Scientist: How does a nanobody grip a site where a hydrophobic patch lies among acidic side chains, basic side chains and exposed backbone? The target is a PilZ domain-containing protein from Alphaproteobacteria.

Target: MSEAASTPQTQGDWYSADSCEPENQAHSGSDGASIESGSRASPRITLLIRAAKLVSSHGEFVGVLRDVSETGVCVRLFHKAPKGDPIELHMPGGRVYELKPVWERDNEAGFEFAEPVDVTQLINEAGEFPKRGLRLGVCFPIKVKTLTQSSEAVILNLSQQGARFECDEVFAIDQNLRIESLDGGHELKDVRAKVRWRRDNEFGVVFDDTLSLSEFARLTARLQCPDLLT

Starting nanobody: QVQLVESGGGVVQPGRSLRLSCAASGFDLSRTLLGWYRQAPGKQRELVAYIIVRYDYPRYADSVKGRFTISRDNSKNTMYLQMNSLKPEDTAVYYCARKDPPLNDEFYWGQGTQVTVSS

A model of the two together, with the target as the first chain:
């Protein structure tokens, strides 16, 4: 996947051609239908990672959709599955689906939908990747440093590309900051960021180095429920 | 069904103290960002204090720093606001609420509890 390329084509377009979109199979499975296997003309599928949010009483976590049906979904994880009942699947388009855990093994977990879902609609939502990426409402204290000052602040949400934080000190748009966890923790050690917007005492920043999905998933799990990483 | 119920308000003279309580039900305080807000007549609701419960990390508006203290008791699922050295400008209806509610975001405001500081 060309993550570096924000080509619009990759926004939520790609699914496993076999599991989610088999219009051809629904029909030409029988025979002949000139199966000429190539006639299915599958697009050149790049399996795109489609992250969605899993929300439970223990926090908000990253999940990657693998397989979906009217009654359930299989999700790849970068940590143990979040605990809780209910668990909610939040799609980029804003729809929320209630889940019940069914199984977990290795790096995957299966969930049952509380009510049957429209698979086509869910697939289309999985293809929609928000402009700002997946954001998790993970709140924790930090220290924000500049060349001349060091201030306590609070992260309010986090993404692979940046964060929103609240601070009583004022920073200018485009100002370079360094961010670290407040208590000498190892969650953030020295993250370089740049201010992109401000509103009252809140600031939006973009990281100089974007987090990988794996790094982001494990970071937010460590911040919210470290047992998921053991 | 999340519920937050405020209590402990009253009428007091300047310089006195009050302790407000926020009893929570329907969710676990230990994993939330909870706050106290207040609204004086004719003014917008403003954040007074909040606490990041997991880190036991409180934050206060400048107007109340040093006078107000936020705390909690997880065993009772209750948050408190200790208000010392009260001033007439602290007169308001006080509400507790989550500072950043979930995406479904019906920001719930209860009836609140009235605090009146007057001579």
């Amino acid at each position: 996947m060309s993550e570096a390329a924000s080509t619009p084509q990759t926004q939520g377009d790609w699914y496993s051609a076999d599991s989610c979109e088999p219009e051809n199979q629904a029909h030409s499975g029988s025979d002949g239908a000139s199966i000429e296997s190539g006639s299915r003309a599958s697009p050149r599928i790049t399996l795109l990672i489609r992250a969605a949010k899993l929300v439970s009483s223990h926090g908000e976590f990253v999940g990657v959709l693998r397989d979906v049906s009217e009654t359930g979904v299989c999700v790849r994880l970068f940590h143990k599955a979040p605990k809780g009942d209910p668990i909610e699947l939040h799609m980029p388009g804003g729809r929320v689906y209630e889940l019940k855990p069914v199984w977990e093994r290795d790096n995957e977990a299966g969930f049952e939908f509380a009510e049957p879902v429209d698979v086509t609609q869910l697939i289309n939502e999985a293809g929609e990747f928000p402009k700002r990426g997946l954001r998790l409402g993970v709140c924790f204290p930090i220290k924000v440093k500049t060349l001349t000052q060091s201030s306590e602040a609070v992260i309010l949400n986090l993404s692979q590309q940046g964060a929103r934080f609240e601070c009583d000190e004022v920073f200018a748009i485009d100002q370079n900051l360094r961010i670290e966890s407040l208590d000498g923790g190892h969650e953030l050690k020295d993250v370089r960021a740049k201010v992109r917007w401000r509103r009252d005492n809140e600031f939006g920043v973009v990281f100089d180095d974007t987090l990988s999905l794996s790094e982001f998933a494990r970071l937010t799990a460590r911040l919210q429920c470290p047992d998921l990483l053991t | 069904q999340v519920q937050l119920v405020e209590s402990g308000g009253g009428v007091v003279q300047p310089g006195r103290s009050l302790r407000l309580s926020c009893a929570a039900s329907g969710f676990d305080l230990s994993r939330t960002l909870l706050g106290w807000y207040r609204q004086a007549p004719g003014k917008q609701r403003e954040l007074v204090a909040y606490i990041i419960v997991r880190y036991d990390y409180p934050r206060y508006a400048d107007s109340v720093k040093g006078r107000f203290t936020i705390s909690r008791d997880n065993s009772k699922n209750t948050m408190y606001l200790q208000m010392n050295s009260l001033k007439p400008e602290d007169t308001a209806v006080y509400y507790c609420a989550r500072k950043d509610p979930p995406l479904n975001d019906e920001f719930y405001w209860g009836q609140g509890t009235q605090v009146t500081v007057s001579s």

Colleague: Every structure and outcome here is computed, and none is measured in a laboratory. Numbering runs sequentially along each chain, without an antibody scheme. Each design is built on the best so far, the incumbent, and compared with it.

Scientist: What happens with binder Ile52 to Leu in CDR2, plus Lys99 to Ala in CDR3?

Colleague: The pair is expected to reduce affinity greatly. Ile52 rests against target Cys139, Phe140 and Val154, while Lys99 forms a salt bridge with target Glu166. The new design cannot be placed reliably, and either the altered branching or the lost charge could be responsible.

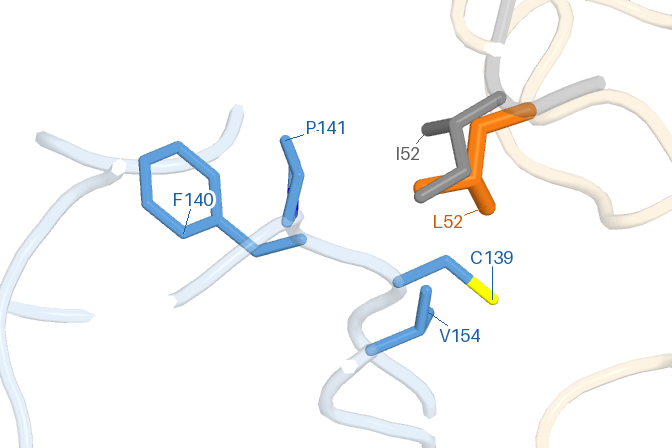
Ile52 to Leu beside target Cys139, Phe140 and Val154, with the old side chain gray, the new orange and target residues blue. Dashes in these pictures mark polar contacts in a single prediction; only those that persist from model to model count as bonds in the text.

Scientist: And Arg31 to Gln in CDR1, with Arg59 to Pro in CDR2?

Colleague: That is a far poorer predicted binder. Arg31 lies against target Ser57 and His58, hydrogen-bonding to the latter's backbone. Arg59 touches target Val154 and pairs with Asp168. No dependable pose emerges afterward. Proline removes a charge and constrains the backbone, but its effect isn't isolated.

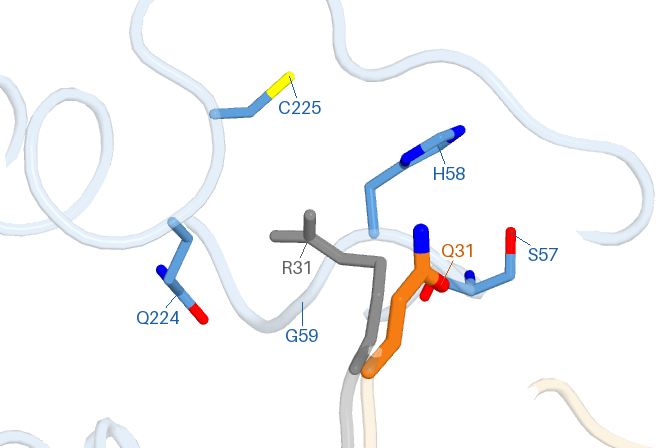
Arg31 to Gln, overlaid on the earlier pose, near target Ser57 and His58.

Scientist: What about Tyr55 to Phe in CDR2?

Colleague: Predicted affinity is essentially unchanged, so Tyr stays. Either ring sits against target Phe140 and Pro141. Phe lacks the hydroxyl that bonds to the backbone of target Leu223, a loss this design seems to tolerate.

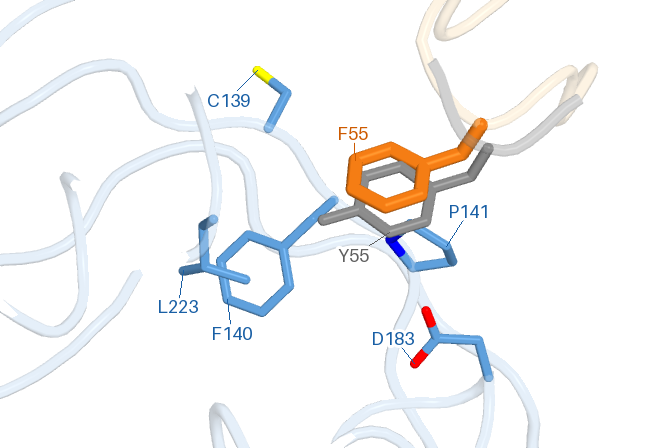
Tyr55 to Phe near target Phe140, Pro141 and Leu223.

Scientist: Next door, Arg54 to Tyr?

Colleague: It underperforms in silico. Arg54 bonds to the backbone of target Leu223 and leans on Gln224, whereas Tyr only grazes target Leu223 and Pro226. Binder Arg31 also loses its packing against target His58. A flexible donor probably reaches this backbone more easily than a rigid ring does.

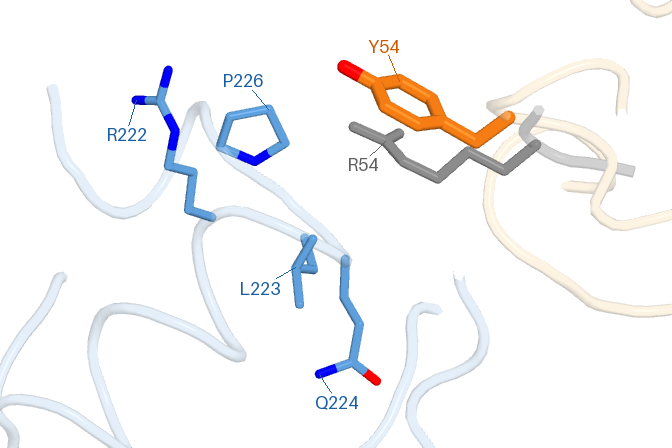
Arg54 to Tyr near target Leu223, Gln224 and Pro226.

Scientist: And Arg54 to Leu, together with Asn104 to Asp in CDR3?

Colleague: This is computed to be unfavorable. Leucine's side chain cannot supply arginine's hydrogen bond, and Asn104 only brushes target Val96 to begin with. That points toward position 54, though paired swaps and an uncertain pose leave the cause open.

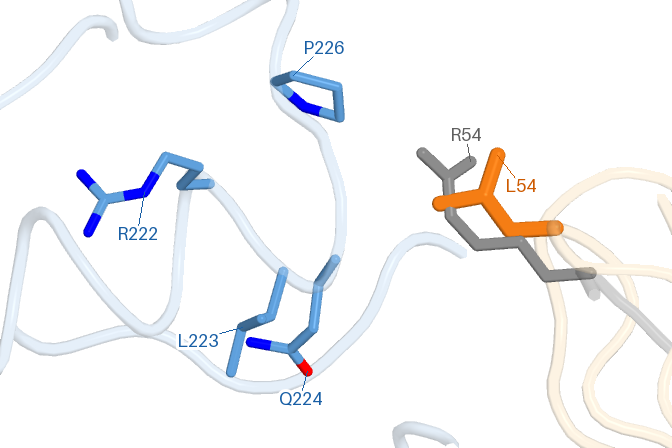
Arg54 to Leu near target Leu223 and Gln224.

Scientist: What does Tyr50 to Gly do in CDR2?

Colleague: It is predicted to destabilize the complex severely. Tyr50 both presses against target Glu166 and hydrogen-bonds to it. With glycine, the binder finds no convincing placement. Removing the side chain may also loosen the binder's own structure.

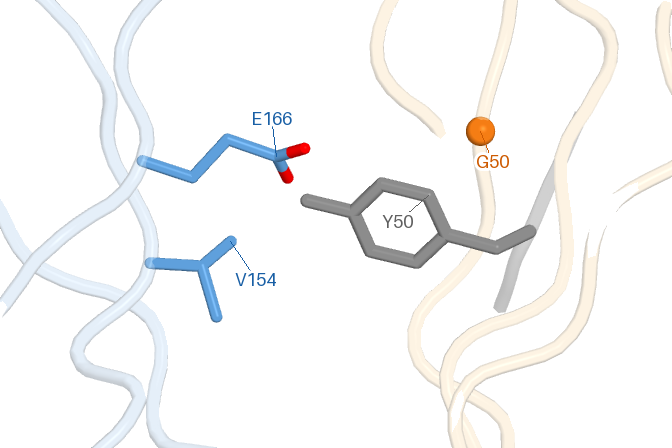
Tyr50 to Gly near target Val154 and Glu166.

Scientist: How about Arg31 to Asn with Lys99 to Arg?

Colleague: These are expected to enhance affinity greatly, and the design becomes the incumbent. Position 31 trades target Ser57 and His58 for a hydrogen bond to Gln224, while binder Arg54 picks up the His58 backbone. Position 99 switches its salt bridge from target Glu166 to Glu202 and lies against Leu156, despite the target's positive Arg164 nearby. Framework Asp62 gains packing and a backbone hydrogen bond with target Asp168. The benefit may come from this rearranged network, and neither swap can claim it alone.

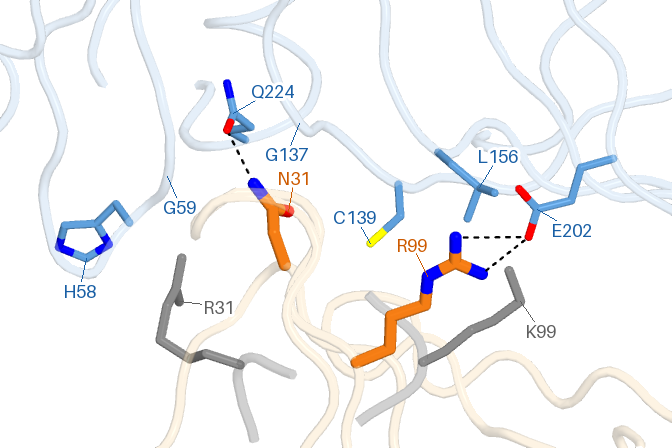
Arg31 to Asn and Lys99 to Arg, with the old binder overlaid on the new pose, near target His58, Leu156, Glu202 and Gln224.

Scientist: From there, Arg99 to Asn?

Colleague: It underperforms badly in silico. Asn keeps no lasting contact, giving up target Glu202 and Leu156. The binder shifts, and its Asn31 and Arg54 lose their bonds to target Gln224 and His58. Length and positive charge both seem useful here.

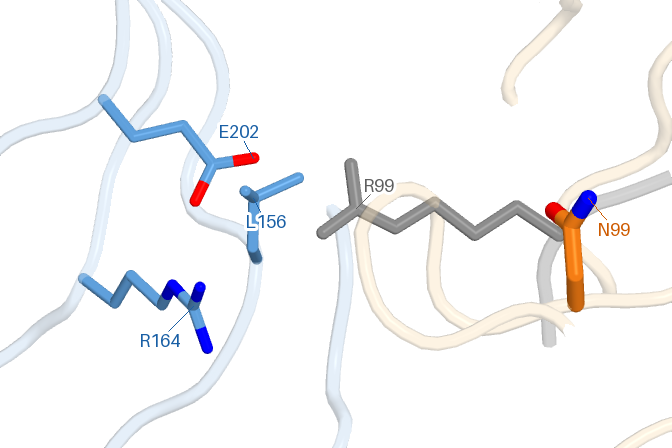
Arg99 to Asn near target Leu156, Arg164 and Glu202.

Scientist: What about Asn31 to Gly with Leu103 to Asp in CDR3?

Colleague: The result is a poorer predicted binder. Leu103 only skims the target, while Asp forms salt bridges with target Lys53 and Arg132 and a backbone hydrogen bond with Asn157. But Gly31 loses target Gln224, the pose moves, and binder Tyr50 loses its bond to target Glu166. The new pairings apparently don't repay those losses.

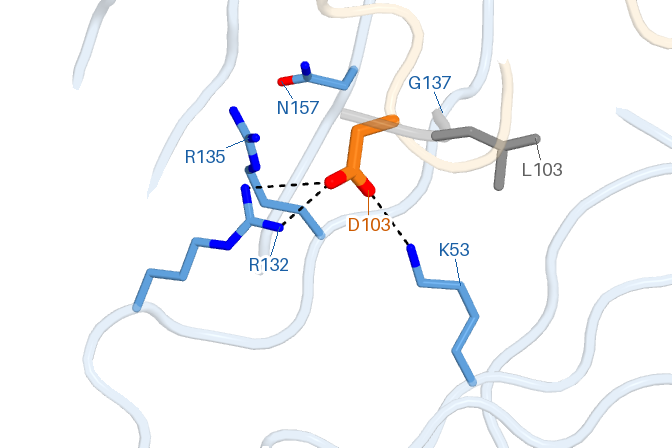
Leu103 to Asp, with the old binder overlaid on the new pose, near target Lys53, Arg132 and Asn157.

Scientist: And Asp28 to Pro in CDR1?

Colleague: That is predicted to stabilize the complex, so it joins the incumbent. Neither residue holds a contact with the target, but binder Ser30 gains a hydrogen bond to the backbone of target Ser57. Proline may steady the loop in a useful shape, though direct contacts don't explain the gain.

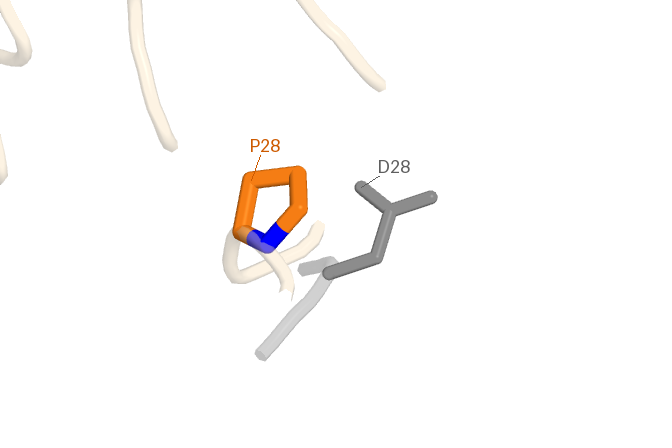
Asp28 to Pro, with no target residue close enough to draw.

Scientist: What does Tyr55 to Phe do on this incumbent?

Colleague: Here it is expected to reduce affinity. Again the ring keeps target Phe140 and Pro141, and the Leu223 bond goes. This time binder Arg59, Asp62 and Pro102 also lose packing against target Val154, Asp168 and Gly137, respectively. The hydroxyl's value seems to depend on the surrounding interface.

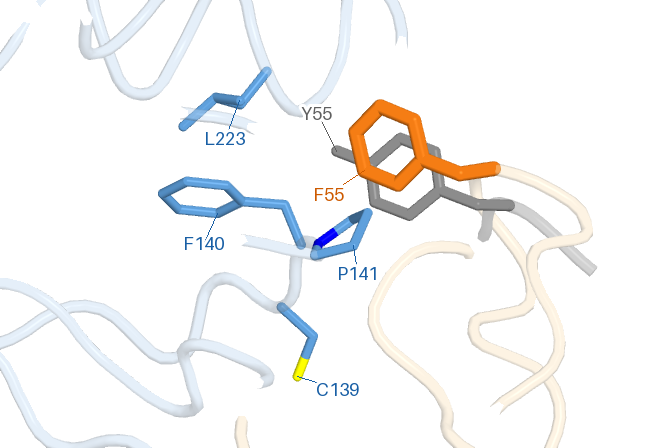
Tyr55 to Phe near target Cys139, Phe140, Pro141 and Leu223.

Scientist: And Pro102 to Leu in CDR3?

Colleague: It is computed to be strongly unfavorable. Proline nestles against target Glu60 and Gly137. Leucine keeps Gly137 and reaches target Arg135, Leu136 and Asn157, but binder Asn31 and Arg54 lose hydrogen bonds to the target's backbone. Extra bulk or loop flexibility may disturb those anchors.

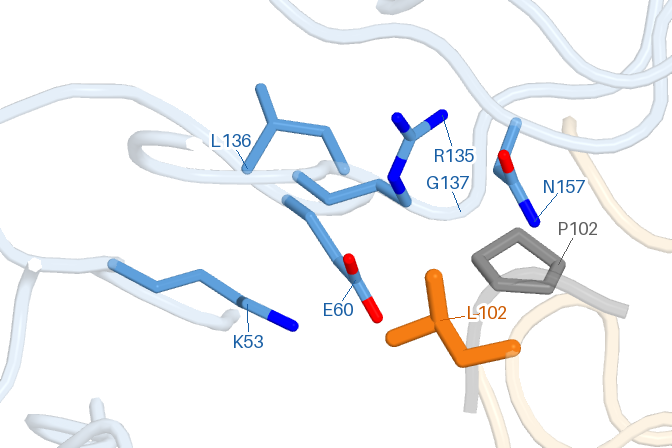
Pro102 to Leu, with the old binder overlaid on the new pose, near target Glu60, Arg135, Gly137 and Asn157.

Scientist: Suppose Pro101 to Leu accompanies Pro102 to Leu?

Colleague: That underperforms the incumbent in silico. Pro101 touches target Cys139, and leucine adds Gly137, Leu156 and a backbone bond to Asn157. Leu102 again leaves target Glu60 for Arg135 and Asn157, while binder Arg54 loses target His58. Leu101 appears to soften the cost of Leu102 without erasing it.

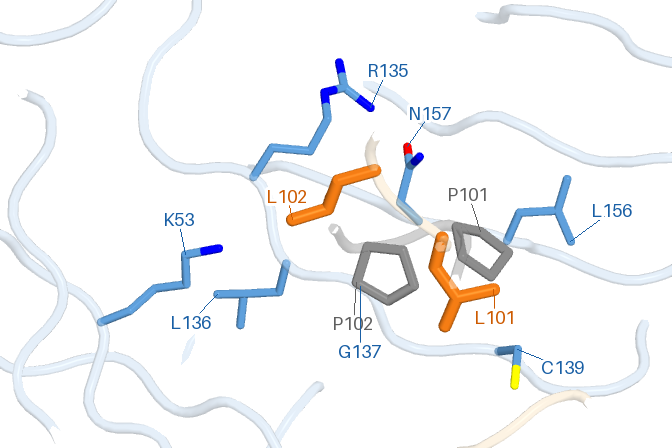
Pro101 to Leu and Pro102 to Leu, with the old binder overlaid on the new pose, near target Gly137, Cys139 and Asn157.

Scientist: How does Leu103 to Glu fare?

Colleague: It is predicted to destabilize the complex. Leucine has no persistent partner here. Glutamate pairs with target Lys53 and touches Arg135, but also approaches the target's negative Glu60, and binder Pro102 slips from target Gly137 to Cys139. Repulsion or loop displacement may outweigh the salt bridge.

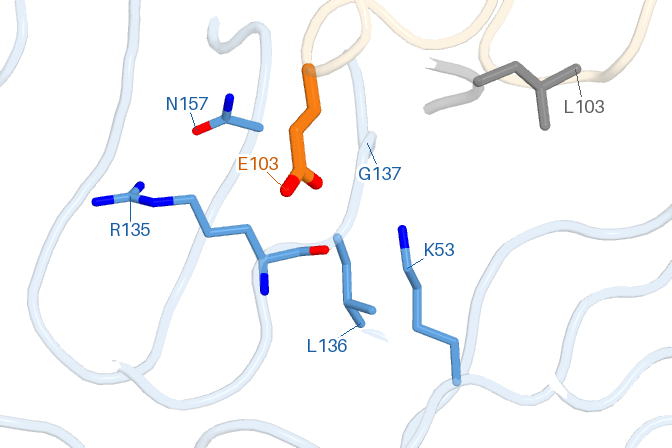
Leu103 to Glu, with the old binder overlaid on the new pose, near target Lys53 and Arg135.

Scientist: And Arg54 to Ser with Pro102 to Phe?

Colleague: Together they make a much poorer predicted binder. Ser54 gives up target His58 and Gln224, and Phe102 meets target His90 instead of Glu60 and Gly137. The binder repositions, losing the hydrogen bonds from its Ser30 and Asn31. Either swap could be the cause.

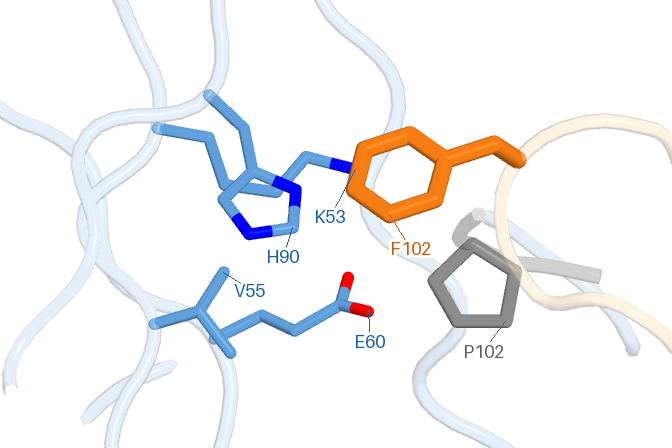
Pro102 to Phe, with the old binder overlaid on the new pose, near target Glu60 and His90.

Scientist: Which design is best overall?

Colleague: The one carrying Asp28 to Pro, Arg31 to Asn and Lys99 to Arg. It far outperforms the start in silico, with a confidently modelled interface.

Final nanobody: QVQLVESGGGVVQPGRSLRLSCAASGFPLSNTLLGWYRQAPGKQRELVAYIIVRYDYPRYADSVKGRFTISRDNSKNTMYLQMNSLKPEDTAVYYCARRDPPLNDEFYWGQGTQVTVSS

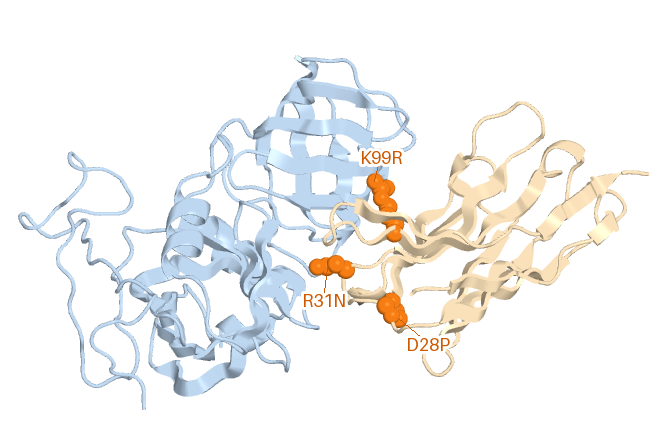
The final complex, with the target pale blue, the binder pale orange and side chains that differ from the start as orange spheres.

Scientist: So what does this target want from a binder?

Colleague: The predictions favor hydrophobic and aromatic side chains, binder Leu33, Ile52, Tyr55 and Tyr57, over the target's Cys139, Phe140, Pro141 and Val154. Around that patch they favor hydrogen-bond donors: binder Tyr50 for target Glu166, and Ser30, Asn31, Arg54 and the Tyr55 hydroxyl for the target's backbone and Gln224. Long positive side chains at binder positions 59 and 99 meet target Glu166, Asp168 and Glu202. Proline is favored at 28 and 102 and retained at 101, perhaps for loop shape.

They disfavor stripping binder Tyr50, shortening Arg99, replacing Arg54, enlarging position 102 or putting an acid at 103. New contacts from CDR3 tend not to pay when established ones are lost elsewhere.